Mutations in a nanobody designed against a CdiI immunity protein domain

The target is the CdiI immunity protein domain-containing protein of Methylocystis bryophila.

Target sequence: MHTPKEFVTLCRWFHQDCFWGHETGEQAVEAAISNANLSAAELKVVSAYLDELLSGQYKDEQLERIWRKSGAGVSILTEDEGNAAGFLRGLRSMIDDLTRPSAH

Starting nanobody, numbered sequentially along the chain: QVQLQESGGGLVQAGGSLRLSCAASGSISSFLGVGWYRQAPGKQRELVAVIYEGGTHYADSVKGRFTISRDNAKNTVYLQMDSLRPEDTAVYYCNAISIRDLVDFYWGQGTQVTVSS

All structures and changes in binding described here come from prediction, not experiment.

1. F105P is predicted to bind far worse than the starting design, which remains the reference. Phe105, in the binder's CDR3, lies against target Phe19 and the stretch from His22 to Gly25. With proline, the nanobody cannot be placed reliably on the target. Proline removes the flat aromatic surface and constrains the backbone, and either could be responsible.

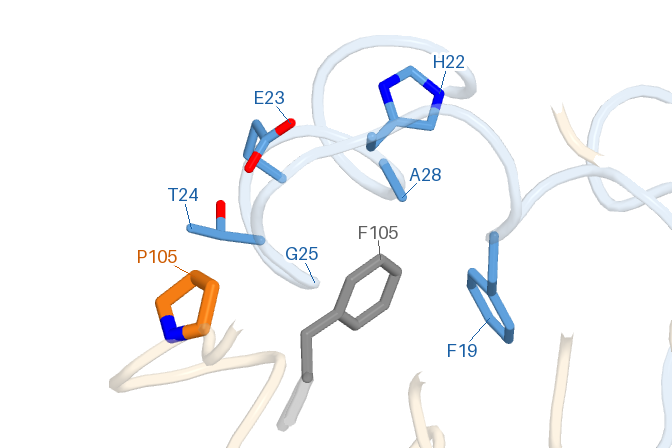
F105P laid onto the earlier design's pose near target Phe19 and His22 to Gly25, with the old side chain gray, the new one orange and target residues blue. In every panel, a dashed line is a polar contact in that particular model; the description keeps to bonds found in a majority of the models.

2. With S30T/G35N/I99H, the modelled interface deteriorates severely, and no dependable binding mode emerges. In the reference, CDR1 Ser30 and Gly35 only graze the target, whereas CDR3 Ile99 packs against target Thr78, Asn83 and Phe87 and hydrogen-bonds to Asn83 through its backbone. A polar ring may suit that site poorly, but the three mutations cannot be separated.

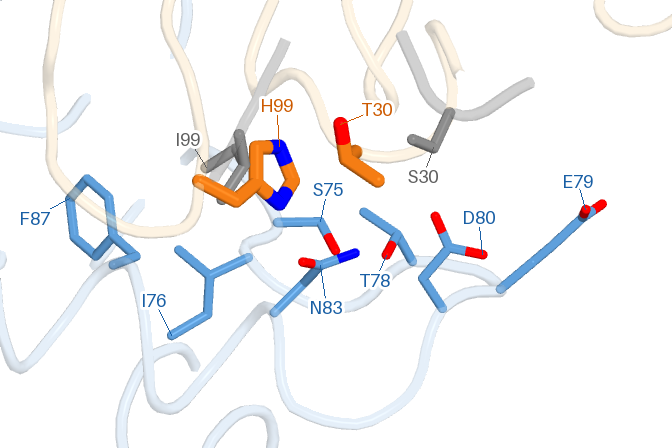
I99H and S30T near target Thr78, Asp80, Asn83 and Phe87.

3. S29Y leaves predicted binding essentially unchanged and is not retained. CDR1 Ser29 brushes target Glu79 and Asp80, and the tyrosine finds no persistent contact, suggesting that this position is peripheral.

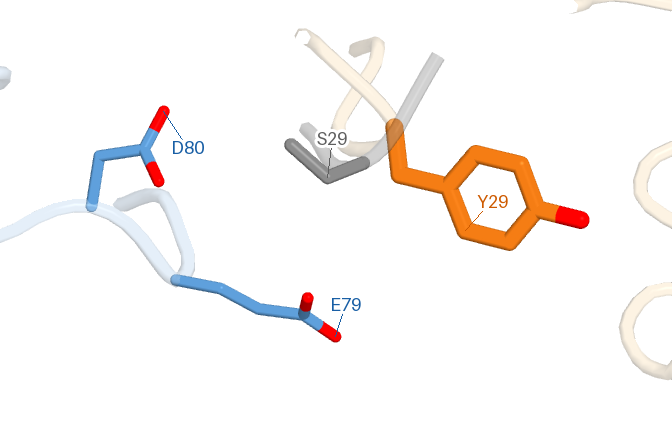
S29Y near target Glu79 and Asp80.

4. The I99Y variant is predicted to bind much worse. Its placement is too uncertain to assign new contacts. The space that binder Ile99 occupies beside target Thr78, Asn83 and Phe87 probably accommodates a compact aliphatic group more readily than a long aromatic one.

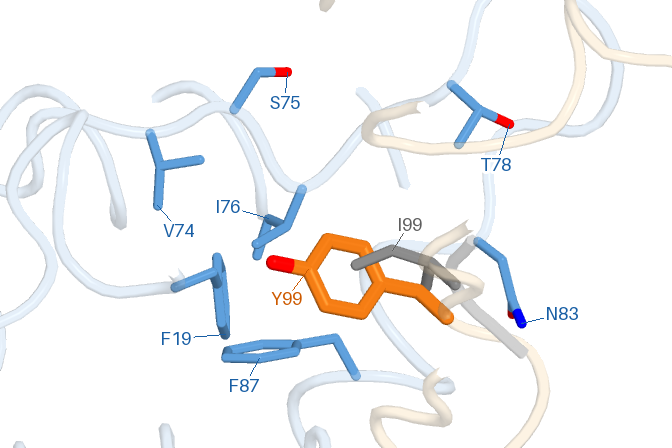
I99Y near target Ile76, Thr78, Asn83 and Phe87.

5. L102W improves the modelled interface and becomes the reference. CDR3 Leu102 sits against target Glu26, Val29, Phe87, Gly90 and Met94, all in helices. Tryptophan gives up Glu26, keeps the others and reaches Leu91, plausibly filling this hydrophobic pocket more completely. Binder Asp101 gains a main-chain hydrogen bond with target Phe87, while binder Ile99 loses its hold on target Asn83.

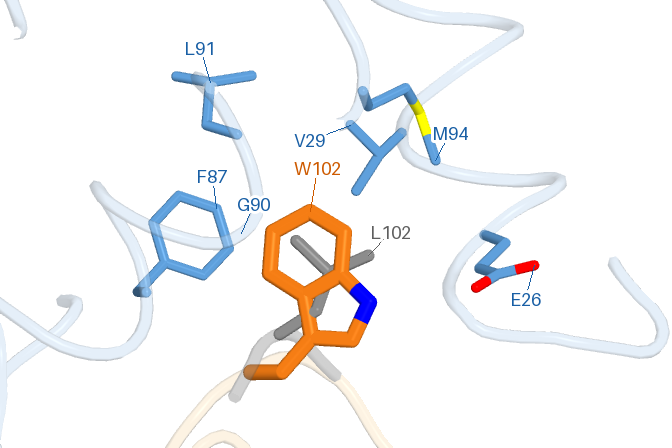
L102W among target Val29, Phe87, Gly90, Leu91 and Met94.

6. Under I99V/R100S/F105L, all in CDR3, the modelled interface deteriorates sharply. Binder Ile99 now rests on target Phe19, Ile76 and Phe87, of which valine keeps only Ile76. Serine forfeits the salt bridge from binder Arg100 to target Glu81. Leu105 retains only target Thr24, and binder Trp107 no longer packs against target Glu23. Each smaller side chain sheds contacts, so the loss may be shared.

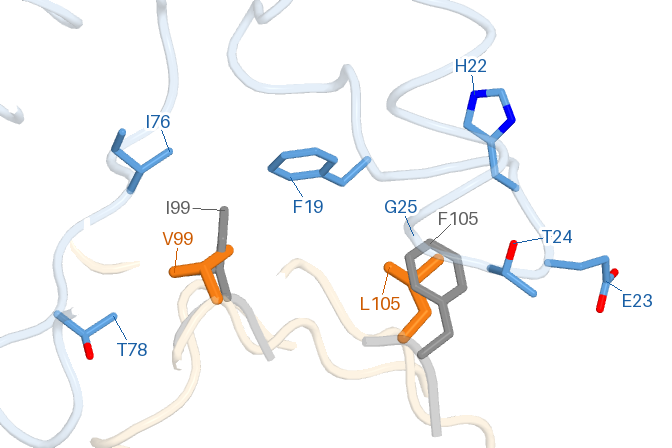
F105L and I99V near target Phe19, His22 to Gly25, Ile76 and Thr78.

7. D101A is predicted to bind about as well as the reference, which is kept. Alanine loses the hydrogen bond from binder Asp101 to target Asn83 but preserves the main-chain bond with target Phe87, and binder Trp102 gains one to target Glu26. The carboxylate appears dispensable.

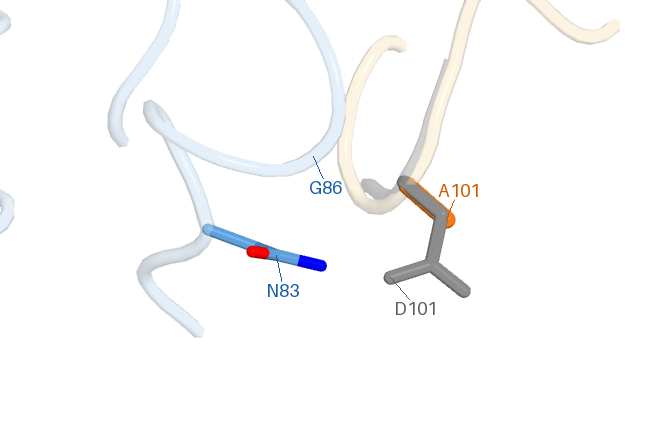
D101A beside target Asn83 and Gly86.

8. With S30G, the modelled interface holds steady and the reference stands. Binder Ser30 makes only marginal contact with target Asp80. Glycine forms a backbone hydrogen bond to target Thr78, without evident benefit.

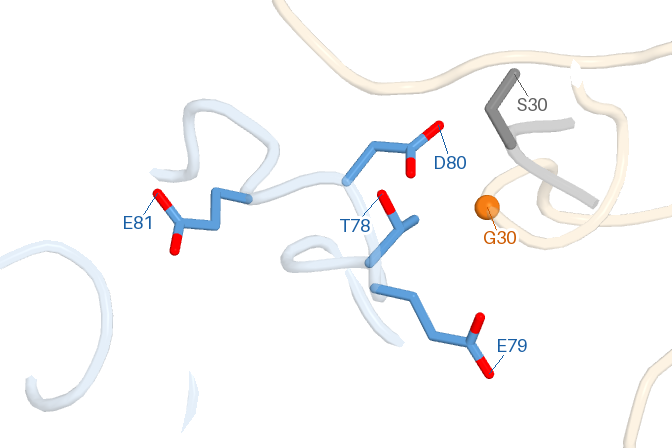
S30G near target Thr78 to Glu81.

9. R100S/W102F/F105Y makes little difference to predicted binding and is set aside. The salt bridge to target Glu81 is lost, but binder Phe102 touches the same five pocket residues as tryptophan. Binder Tyr105 still covers target His22 to Gly25 and hydrogen-bonds to the backbone of target Phe19. Both sites seem to accept these aromatic exchanges, although opposing effects could cancel.

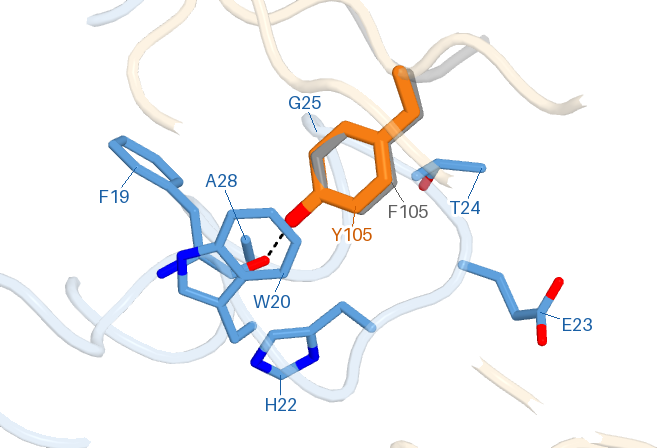
F105Y near target Phe19, Trp20 and His22 to Gly25.

10. F105L alone is predicted to bind worse. Leucine keeps target Thr24 but loses Phe19, His22, Glu23 and Gly25, and binder Trp107 again loses its packing against target Glu23. Hydrophobicity alone seems insufficient where a broad ring can lie along the target loop. The decline is smaller than in variant 6, implying that I99V, R100S or both added to that loss.

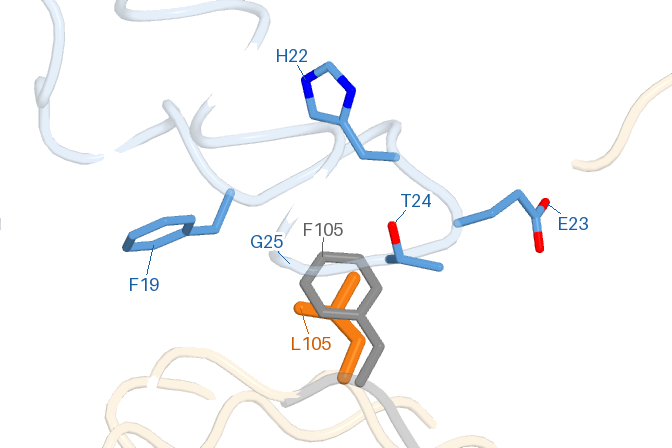
F105L near target Phe19 and His22 to Gly25.

11. For I99L, the modelled interface neither improves nor deteriorates appreciably, and isoleucine stays. Leucine keeps target Phe19 and trades Ile76 and Phe87 for Val74. Binder Trp102 gains a hydrogen bond to target Glu26, while binder Tyr52 loses contact with target Trp20. An aliphatic side chain of equal size apparently serves in a slightly different position.

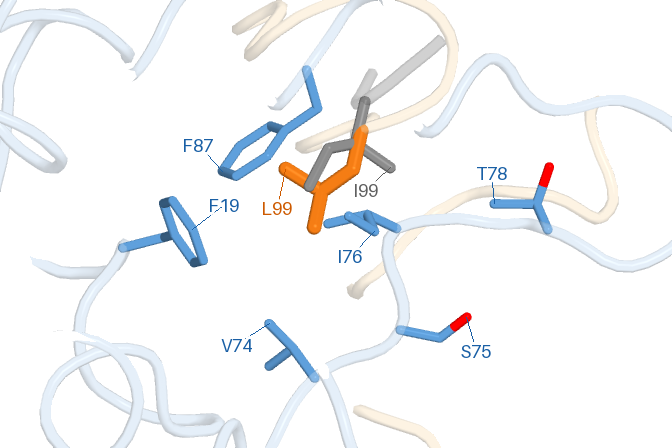
I99L near target Phe19, Val74, Ile76 and Phe87.

12. G33S is predicted to bind better and is carried forward. Both glycine and serine at this CDR1 position only skim target Trp20, so the contacts do not explain the gain. Serine might steady the conformation of the binder loop.

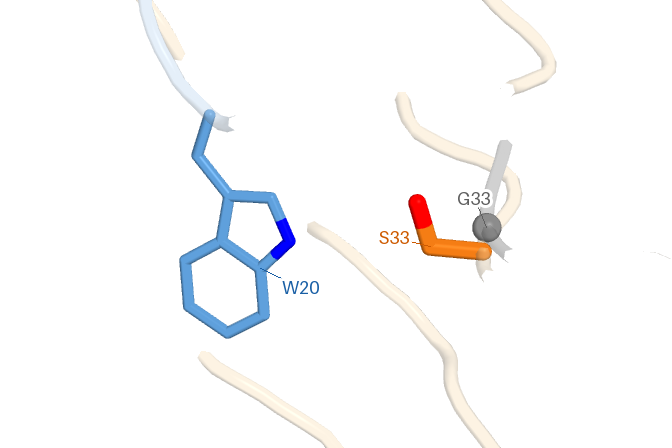
G33S beside target Trp20.

13. The modelled interface improves with D101G/W102F/D104N, which becomes the reference. Binder Gly101 bonds to target Asn83 through its backbone and loses the bond with target Phe87. Phe102 keeps the same pocket contacts, and binder position 104 has no lasting contact before or after.

Elsewhere, binder Leu32 gains a backbone hydrogen bond to target Gln16, Ile99 regains its bond to target Asn83, and Val103 reaches target Val29. Binder Ile99 and Val103 leave target Phe19, and Arg100 loses a main-chain bond with target Asn83. This suggests that CDR3 settles differently, though no single mutation can be credited.

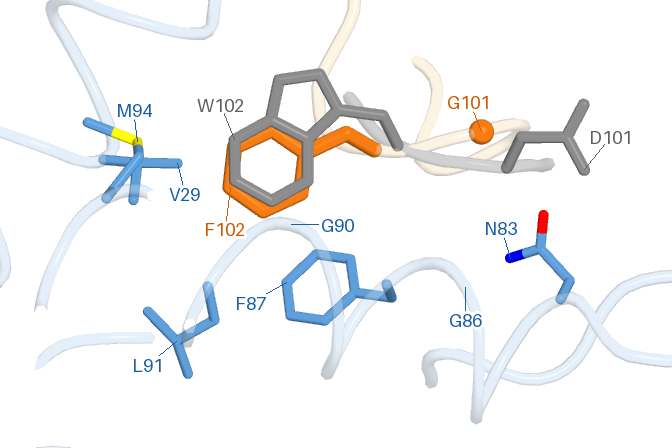
W102F and D101G near target Val29, Asn83, Phe87, Gly90, Leu91 and Met94.

14. L32I/E53D/F102W is predicted to bind worse. Binder Leu32 contacts target Gln16, Phe19 and Val74, whereas isoleucine keeps only Phe19 and loses the backbone bond to Gln16. CDR2 position 53 makes no stable contact either way. Trp102 occupies the pocket and adds a hydrogen bond to target Glu26, but binder Ile99 and Gly101 lose theirs to target Asn83 as Ile99 and Val103 return to target Phe19. The lost bonds may outweigh these gains.

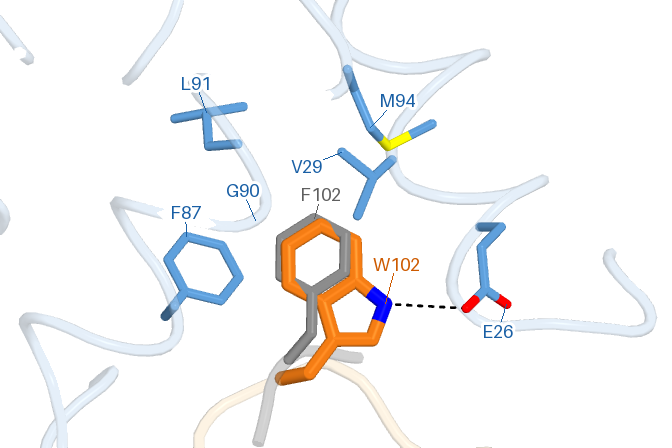
F102W among target Glu26, Val29, Phe87, Leu91 and Met94.

15. With S33A, the modelled interface deteriorates. Binder Ser33 lightly touches target Gln16 and Trp20, and alanine only Trp20. Binder Leu32 loses its bond to target Gln16 and Tyr52 its packing on target Trp20, although Ile97 gains contact with target Trp20 and Val103 with target Phe19. Since serine outperforms both glycine and alanine, its hydroxyl may help organize CDR1.

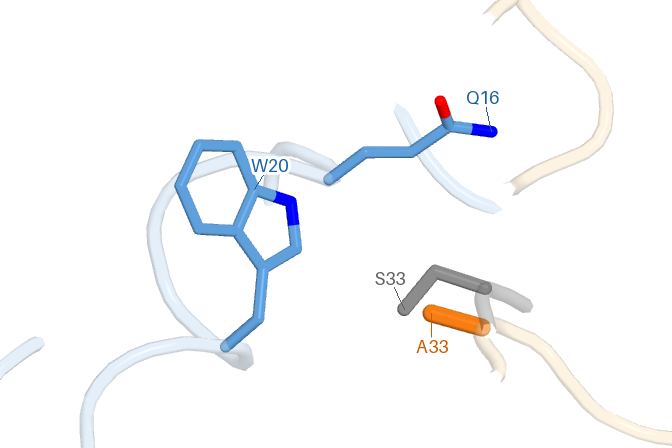
S33A near target Gln16 and Trp20.

16. F102Y is predicted to bind far worse. Tyrosine keeps target Val29 and Gly90 but loses Phe87, Leu91 and Met94. Binder Leu32 also loses its bond to target Gln16, and Val103 picks up target Phe19. Because the pocket admits the larger tryptophan, the likely difficulty is burying a hydroxyl at the ring's tip among nonpolar residues.

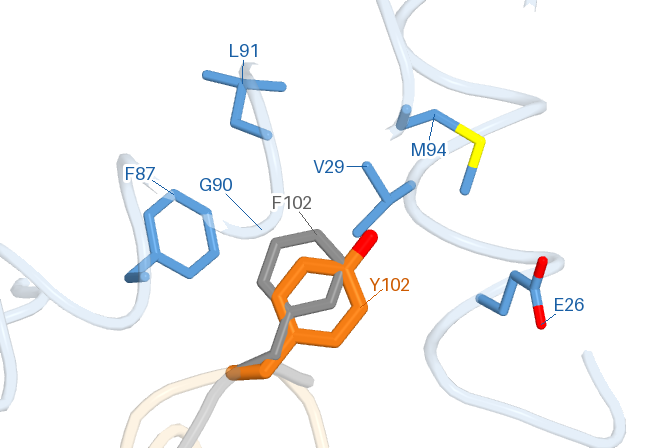
F102Y among target Val29, Phe87, Gly90, Leu91 and Met94.

17. S33R causes the modelled interface to deteriorate greatly. Arginine reaches the backbone of target Gln16, and binder Val103 gains target Phe19. However, binder Leu32 loses its Gln16 bond and its packing against target Val74, and the salt bridge from framework Arg45 to target Glu23 breaks. The long, charged side chain probably displaces the nanobody more than its new hydrogen bond can offset.

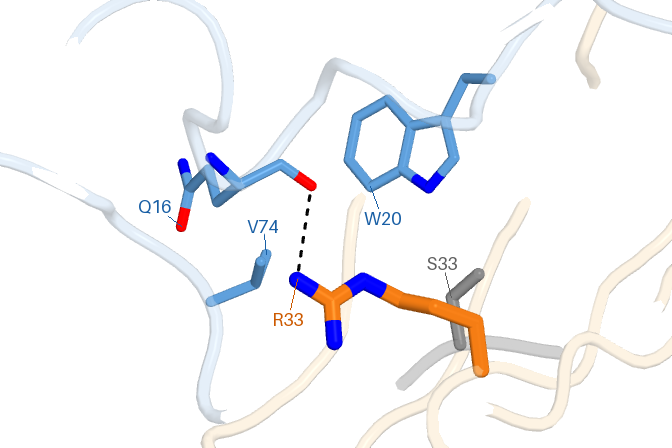
S33R near target Gln16, Trp20 and Val74.

18. The L32I/H57Y/F102W variant is predicted to bind worse. Binder Ile32 keeps target Phe19 and Val74 but loses Gln16. CDR2 Tyr57 packs against target Trp20 as histidine does, and Trp102 preserves the pocket contacts. As in variant 14, binder Ile99 and Gly101 lose their bonds to target Asn83, and Ile99 and Val103 contact target Phe19, with Val103 here leaving target Val29. The shared L32I and F102W are the likely causes, but their effects are not separated.

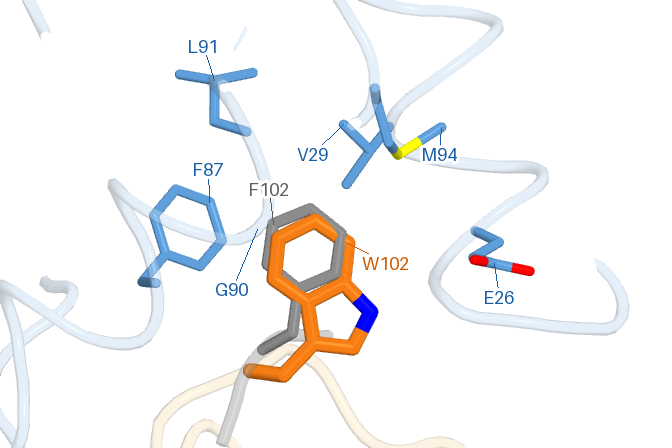
F102W among target Val29, Phe87, Gly90, Leu91 and Met94.

19. With F105N, predicted binding is much worse. Asparagine hydrogen-bonds to the backbone of target His22 and Glu23, but of the ring's packing from Phe19 to Ala28, only Thr24 remains. Binder Val103 gains target Phe19, while Leu32 loses its Gln16 bond and Val74 contact, and the salt bridge from binder Arg45 to target Glu23 disappears. Polar bonds appear to be a poor substitute for aromatic coverage here.

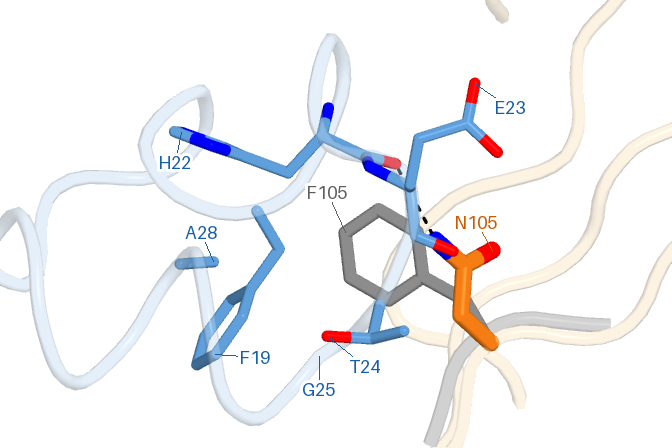
F105N near target Phe19, His22 to Gly25 and Ala28.

The best design is variant 13, which differs from the start by G33S/D101G/L102F/D104N. It is predicted to bind far better than the starting nanobody, with a confidently modelled interface.

Final sequence: QVQLQESGGGLVQAGGSLRLSCAASGSISSFLSVGWYRQAPGKQRELVAVIYEGGTHYADSVKGRFTISRDNAKNTVYLQMDSLRPEDTAVYYCNAISIRGFVNFYWGQGTQVTVSS

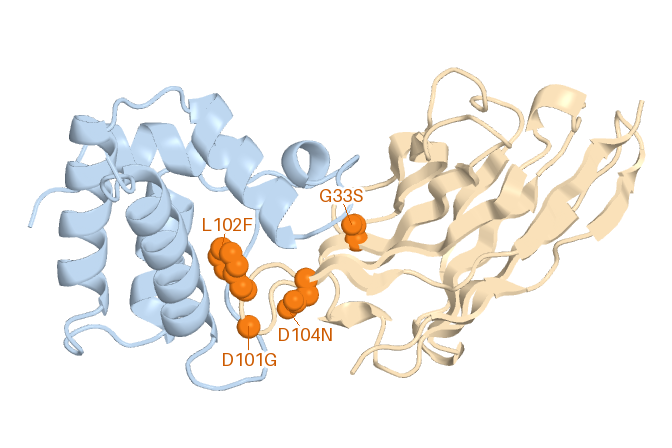
The final complex, with the target pale blue, the binder pale orange and the side chains that differ from the start as orange spheres.

Against this target, the predictions favor two aromatic anchors in CDR3. Binder position 102 fills the pocket formed by target Val29, Phe87, Gly90, Leu91 and Met94, with phenylalanine in the best design and tryptophan also outperforming leucine. Position 105 needs a flat ring along target Phe19 and His22 to Gly25: phenylalanine, or possibly tyrosine. Position 99 suits isoleucine or leucine, and position 101 does not appear to need its acidic side chain.

In CDR1, the predictions favor serine at 33 and the retention of Leu32, whose backbone bonds to target Gln16. The best model also keeps backbone bonds from binder Ile99 and Gly101 to target Asn83. Binder Leu47, Val50, Tyr52 and His57 surround target Trp20, while framework Tyr37, Arg45 and Trp107 engage target Gly21 and Glu23, although these supporting positions are largely untested.

The predictions argue against tyrosine at 99 or 102, proline, leucine or asparagine at 105, and alanine or arginine at 33. An added hydrogen bond is unlikely to help when it comes at the expense of established packing.